The binder covers a helical face of a four helix bundle protein from a Planctomycetota bacterium, a surface on which leucines lie among charged and polar side chains.

The target sequence, which may be one domain of the protein, is: MASDGFRGLMVWQRSMDAAELVHSLSRSFPKDELYGMVSQLRRASTSVPMNIAEGYKRRRYKKDYVKFLIMAHGSEAEMETALELCVRFKYVDAERGSKLIAEYDEIGRMLSSLIDKIDGA

The starting nanobody (VHH) is: EVQLVESGGGLVQPGGSLRLSCAASGGDFSTGLMGWFRQAPGKEREFVAAILWRIDMGAYADSVKGRFTISADNSKNTAYLQMNSLKPEDTAVYYCAKRSEGEWADWGQGTLVTVSS

Predicted structure:
Amino acid sequence: MASDGFRGLMVWQRSMDAAELVHSLSRSFPKDELYGMVSQLRRASTSVPMNIAEGYKRRRYKKDYVKFLIMAHGSEAEMETALELCVRFKYVDAERGSKLIAEYDEIGRMLSSLIDKIDGA
Amino acid sequence: EVQLVESGGGLVQPGGSLRLSCAASGGDFSTGLMGWFRQAPGKEREFVAAILWRIDMGAYADSVKGRFTISADNSKNTAYLQMNSLKPEDTAVYYCAKRSEGEWADWGQGTLVTVSS
């Protein structure tokens, strides 16, 4: 099951898991953030795996695959910044925030590695 | 496929504590999300807490935040829900579940928690 196309990519799986944790985490944010920080987090976190999947489906053309992986990487970077703001706003404590930021940083490193492999091939 | 078995439910007075366990076997259960849900009589199943196993990070429903703590012990393939300051409205059957392929796909049989004086 995990080996089926883009679903077999570890970076896709980890970004999906992270997005779902973000969804659960943001349920407890202040209600006045529903259309602010909550919306931003949910949009950026889902964008990461969506761009990975789209790039994978276009992978016959290396530059298309790379283009979407770069977009996923951009959304990953957006998540790191947004989560840092959540810590500063005290929506997430520093310990939990740093764990999730580090997970997104690792997802970003996986995206860079994949892009390098595609460009270097 | 992951098999999940809950334990630790019981009768407890308001203000009391319980620790639920969810033992996992079969399949790959050390990755992804594990969660706890509960269902009171006549109500829909509701989210309680989830843990992203790999980074040991939990998230909680508003109604239990500050009172419940989710954790995992990889050496025992077990997730835990420490429930403190229990209230009558916490009375429910508690289910653990494993997330796979975008769904809560594997569920335990449930363990009953009754909070009553």

All structures and outcomes are computed, so each statement about binding is a prediction from a modeled interface, not a measurement. Numbering is sequential along each chain rather than by an antibody scheme. Replacements always refer to the binder, and each candidate is built on and compared with the reference, the best design so far.

Initially, binder CDR2 lies over target L21, L25 and L100 and reaches target R14, R96, K99 and E103. CDR1 and CDR3 meet at target E20, and the framework touches target S24 and S28.

With I55V+G102L, predicted affinity decreases sharply. Binder I55 in CDR2 rests against target K99, L100 and E103, while G102 in CDR3 only grazes target E20. The candidate cannot be placed reliably, so its contacts are unknown. Either the shorter valine or the bulk added at a flexible glycine could be responsible.

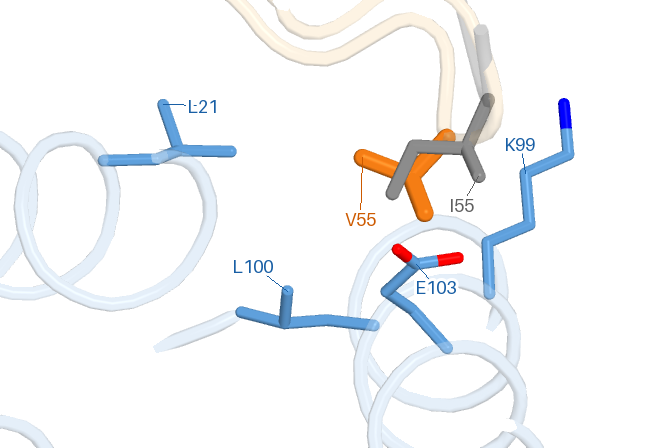
I55V near target L21, K99, L100 and E103, with the old side chain gray, the new one orange and target residues blue. Here and below, any dashes link polar atoms that lie close in one sampled model; some don't hold up in repeat predictions, and the text doesn't count them.

R54N also brings a large decrease in predicted affinity. The CDR2 arginine lies against target R14, despite their like charges, and forms a salt bridge with target E103. No dependable pose emerges with asparagine, which is short and neutral and presumably cannot replace these interactions.

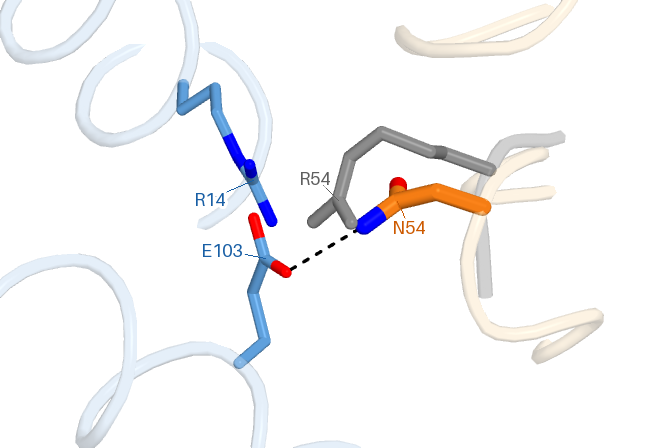
R54N with target R14 and E103.

Predicted affinity increases with R99F. This CDR3 position gives up a salt bridge to target E20, and the ring instead lies across target M16, D17 and E20. Binder W104 gains a hydrogen bond to target E20 and binder I55 a backbone hydrogen bond to target K99, although binder L52 loses target D17. Broad coverage of the helix appears to be worth more here than the charge pair. The candidate becomes the reference.

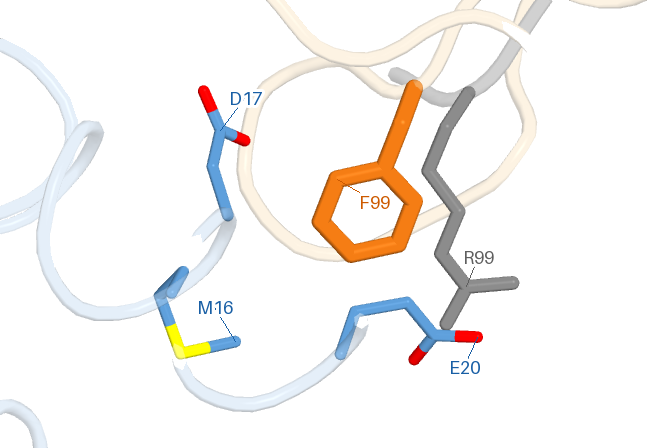
R99F with target M16, D17 and E20.

For L52I+F99L, predicted affinity decreases markedly. In the reference, L52 in CDR2 contacts target L21, and F99 spans its three target residues. The modeled placement is now too uncertain to interpret. Both replacements stay hydrophobic, which suggests that shape matters at one or both positions.

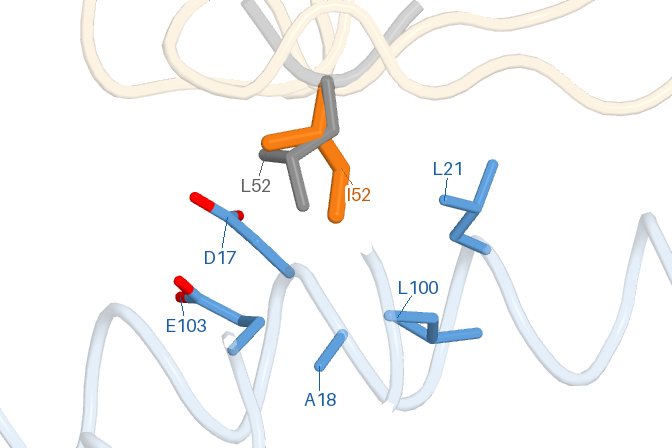
L52I with target D17, A18, L21, L100 and E103.

G58R decreases predicted affinity. The backbone hydrogen bond from this CDR2 position to target R96 survives, but the one from binder I55 to target K99 is lost. New contacts from binder D62 to target S28 and from binder E101 to target R7 and W12 do not compensate. The loop may favor the flexibility of glycine.

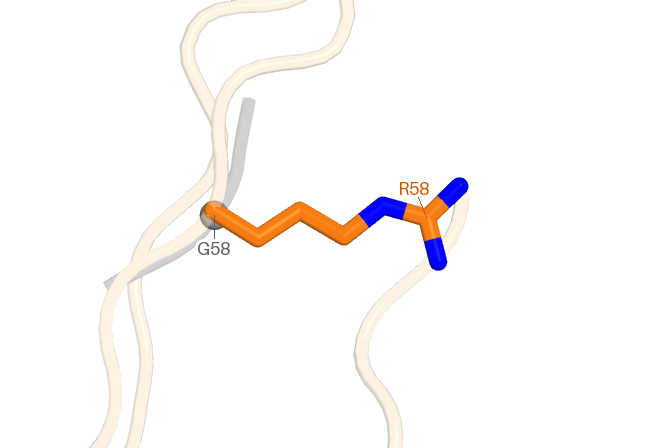
G58R, with no target residue close enough to be drawn.

I55Q likewise gives a decrease in predicted affinity. Glutamine still touches target K99 and adds a hydrogen bond to target E103, but loses target L100 and the backbone bond to target K99. Among other shifts, binder K65 loses its hydrogen bond to target S28. A polar bond seems a poor exchange for nonpolar contact with the leucine.

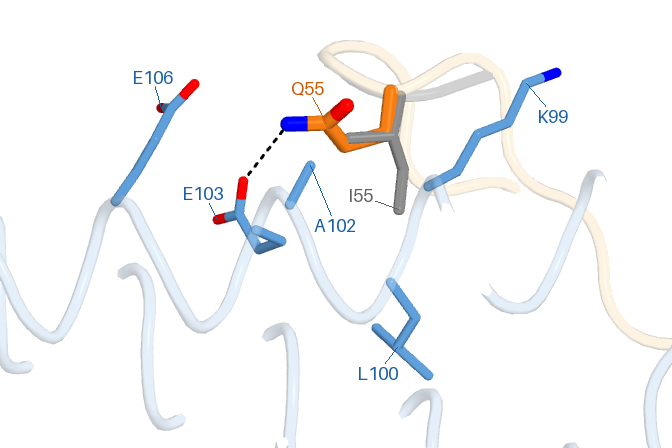
I55Q with target K99, L100 and E103.

Predicted affinity decreases steeply with M57I+F99M. Binder M57 in CDR2 contacts target L21, L25, R96 and L100, and isoleucine exchanges target L25 for target K99. Methionine at binder position 99 retains only target E20, while binder I55 comes away from target K99 and L100. Both parts of the interface are disturbed, so neither replacement can be singled out.

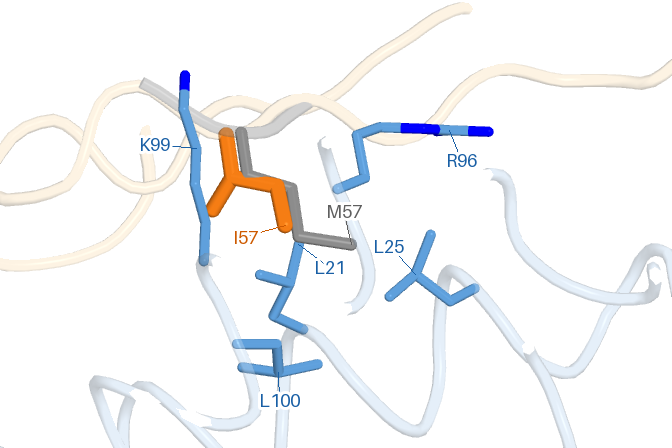
M57I with target L21, L25, R96, K99 and L100.

The pair L33A+M57L produces a large decrease in predicted affinity. Binder L33 in CDR1 covers target E20 and L21, and M57 sits among the target leucines. No convincing complex is modeled. Alanine removes nonpolar surface and leucine substitutes a branched chain for a flexible one, either of which could loosen the fit around target L21.

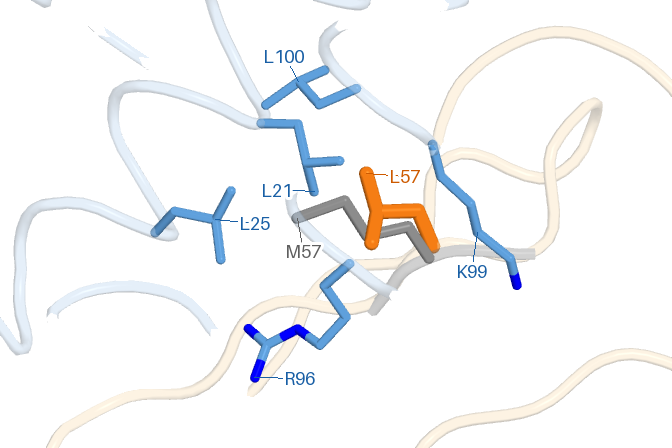
M57L with target L21, L25, R96, K99 and L100.

With G58F+E101D, predicted affinity decreases. The phenylalanine leans on target R96, but the backbone hydrogen bond made by glycine is gone. In CDR3, where E101 only brushes the target's N-terminal region, aspartate forms a hydrogen bond to target S3. Binder D62 gains contact with target S28 as binder K65 loses its bond there. The lost bonds may outweigh the additions.

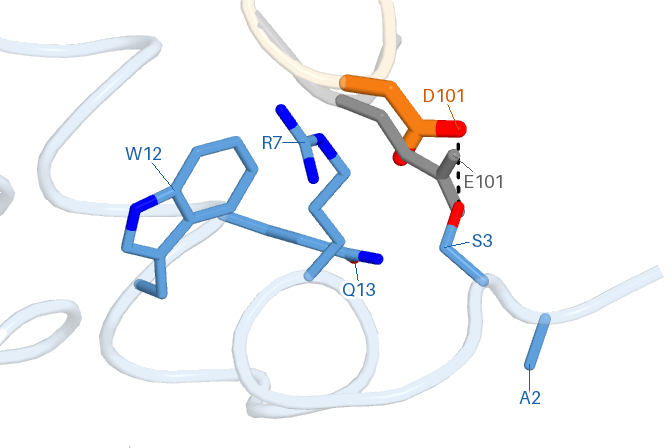
E101D with target S3, R7, W12 and Q13.

I55S causes predicted affinity to decrease sharply. The model finds no settled arrangement to succeed the isoleucine's contacts with target K99, L100 and E103. Serine is both small and polar and, like glutamine, is probably a poor partner for target L100.

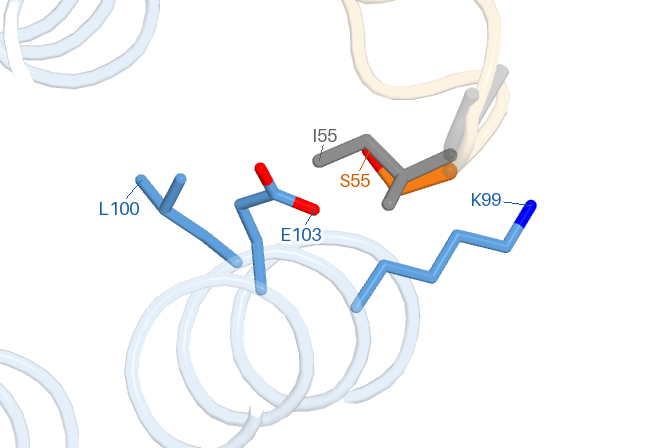
I55S with target K99, L100 and E103.

A decrease in predicted affinity follows D56Y. The CDR2 aspartate makes a backbone hydrogen bond to target K99, whereas tyrosine hardly reaches that residue. The ring may shift the loop, and it also removes a negative charge near the lysine.

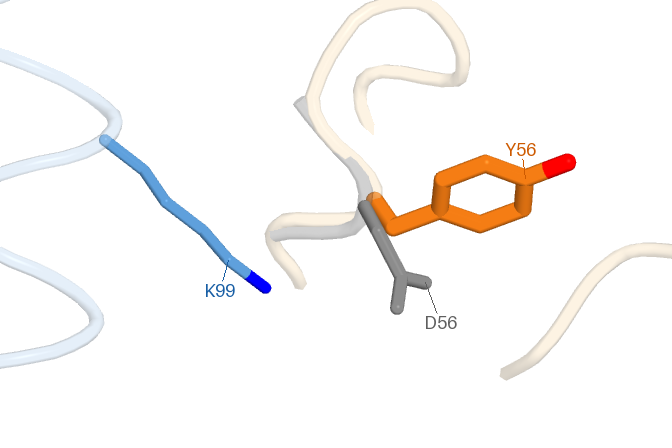
D56Y with target K99.

Under R54K+I55L, predicted affinity decreases greatly. The candidate has no trustworthy pose to compare with the reference, in which these residues together engage target R14, K99, L100 and E103. Charge and hydrophobicity are conserved, so the arginine's guanidinium group, the isoleucine's branching or both may matter.

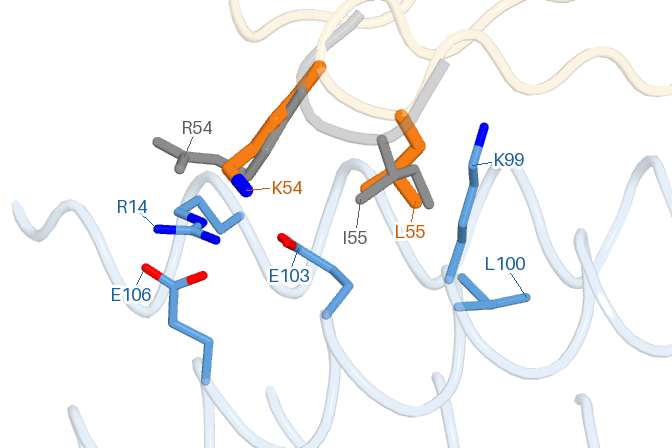
R54K+I55L with target R14, K99, L100 and E103.

F99I decreases predicted affinity. Isoleucine keeps target E20 but not M16 or D17, apparently lacking the ring's reach. Binder I55 and K65 lose their hydrogen bonds, and the latter now sits near the like charge of target R96. Added contacts from binder M57 and D62 do not make up the difference.

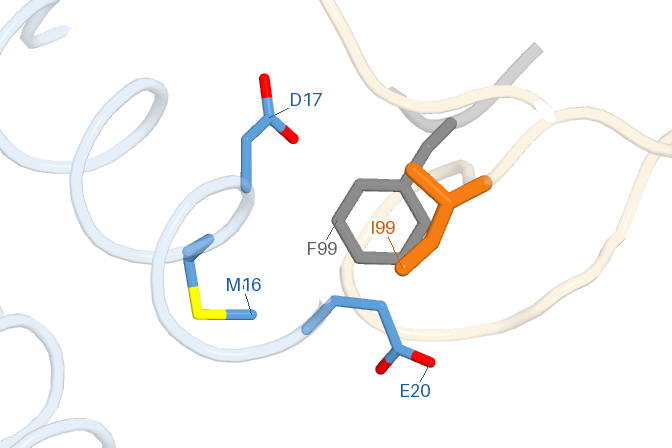
F99I with target M16, D17 and E20.

For E101R+E103R, predicted affinity increases. Binder position 101 remains at the fringe, with arginine skimming target W12 and Q13, and binder position 103 has no lasting target contact before or after. The contacts do not explain the gain, though a more positive CDR3 may suit the acidic target D17 and E20. Both replacements enter the reference, with their separate contributions unresolved.

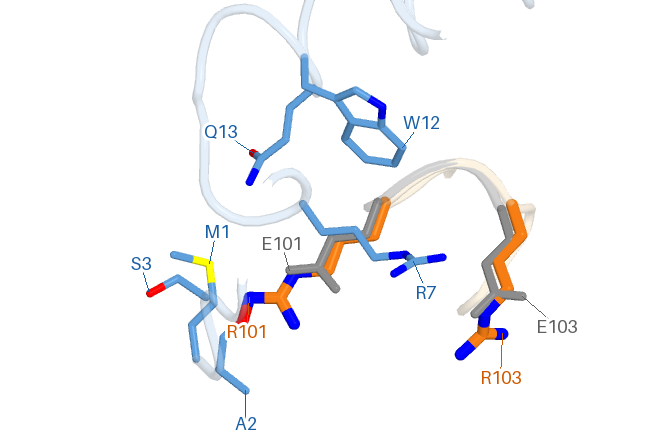
E101R+E103R with target R7, W12 and Q13.

W53L yields a large increase in predicted affinity. Neither residue at this CDR2 position contacts the target consistently, yet binder G32 gains a backbone hydrogen bond to target D17 and binder L52 regains contact with the same residue. The effect is probably indirect, with the smaller side chain letting CDR1 and CDR2 settle against the helix. This candidate is the new reference.

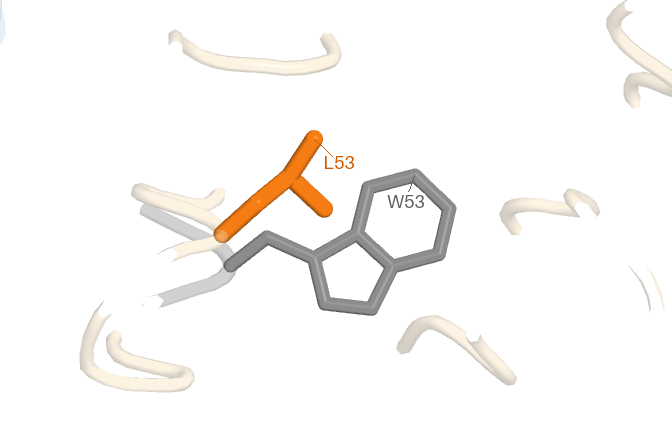
W53L, with no target residue close enough to be drawn.

Predicted affinity decreases strongly with F99H. Histidine touches target D17 and E20, as phenylalanine now does, and adds a hydrogen bond to the aspartate. However, binder L52 loses target D17 and binder K65 no longer rests against target S28. These changes only partly account for so large an effect, but the site seems to prefer a nonpolar ring.

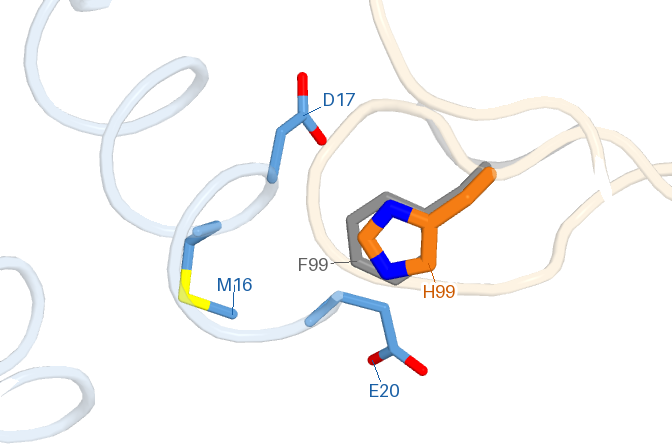
F99H with target M16, D17 and E20.

L33F results in a marked decrease in predicted affinity. The ring touches the same target residues as leucine, D17, E20 and L21, and binder D56 gains a salt bridge to target K99. Binder G32 and I55 lose their backbone hydrogen bonds, however, and framework F47 leaves target S24. The larger side chain may prop the interface apart.

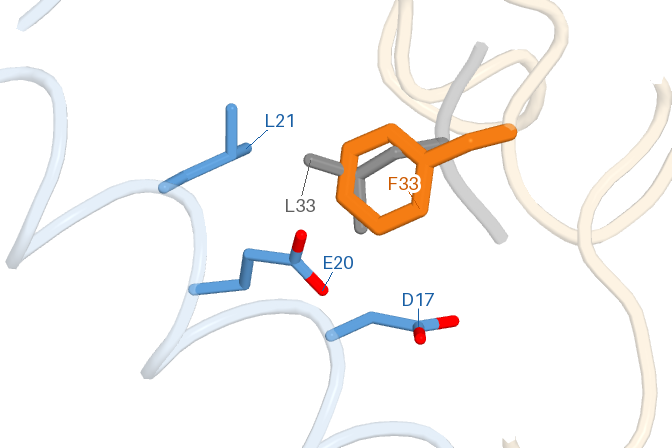
L33F with target D17, E20 and L21.

With R54Y+R101L, predicted affinity decreases. Tyrosine stays against target R14 and removes the like-charge pairing, but forfeits the salt bridge to target E103. Leucine turns the glancing contacts at binder position 101 into a firmer one with target Q13. The lost bridge is a plausible cause, although the two effects are not separated.

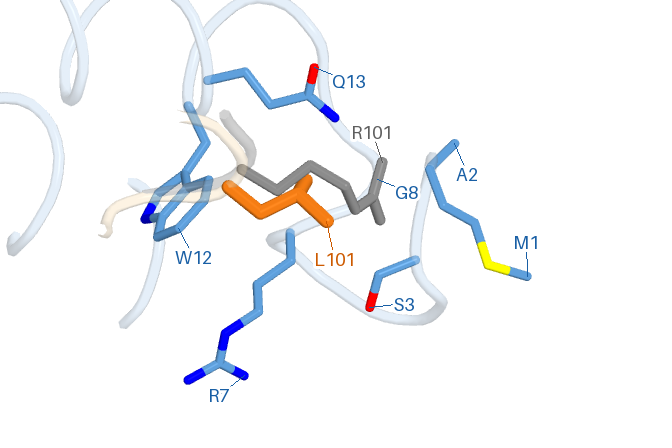
R101L with target R7, G8, W12 and Q13.

L53W+F99K leads to a steep decrease in predicted affinity. The restored tryptophan again has no stable target contact, and lysine trades the ring's coverage of target D17 and E20 for a salt bridge to the glutamate. Binder G32 loses target D17, binder L33 loses target L21 and binder F47 loses target S24. Target R27 gains a salt bridge to binder D62 but also lies near the like charge of binder K65. Each replacement removes an earlier favorable feature, so both probably contribute.

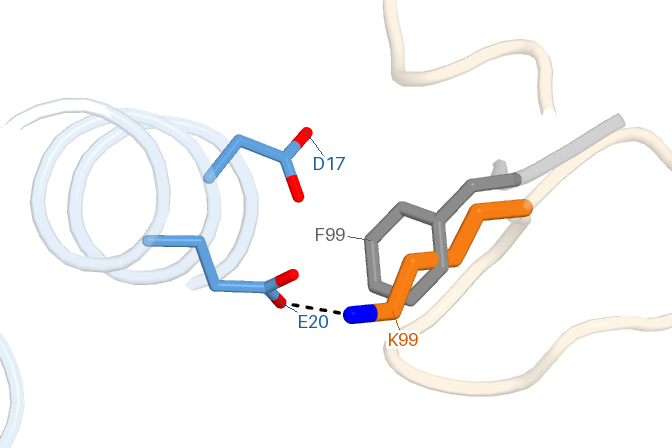
F99K with target D17 and E20, the old binder laid onto the new pose.

The best design overall carries W53L+R99F+E101R+E103R. Its predicted affinity is far higher than that of the start, and its interface is modeled with confidence.

Its sequence is: EVQLVESGGGLVQPGGSLRLSCAASGGDFSTGLMGWFRQAPGKEREFVAAILLRIDMGAYADSVKGRFTISADNSKNTAYLQMNSLKPEDTAVYYCAKFSRGRWADWGQGTLVTVSS

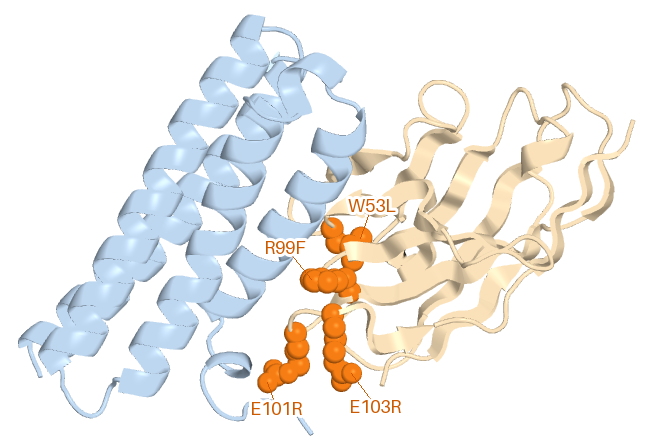
The whole final complex, with the target pale blue, the binder pale orange and side chains that differ from the start as orange spheres.

The predictions favor a close nonpolar fit over target L21, L25 and L100, supplied by binder L33, L52, I55, M57 and A59. Position 33 prefers leucine to a ring, and position 55 prefers isoleucine to polar residues. The evidence for keeping L52 and M57 comes only from paired replacements. Around this core, the models favor binder R54 for its salt bridge to target E103, and binder D56 and G58 in a loop whose backbone bonds to target K99 and R96. Framework F47 and K65 hold the edge at target S24, R27 and S28.

Over target D17 and E20, the predictions favor phenylalanine at binder position 99 above charged, polar or aliphatic alternatives, flanked by hydrogen bonds from binder G32 and W104. Away from close contact, they favor leucine over tryptophan at binder position 53, and arginines at binder positions 101 and 103 as a pair. They disfavor added bulk at binder positions 33, 56 and 58, and new polar bonds gained at the expense of nonpolar coverage or existing backbone bonds.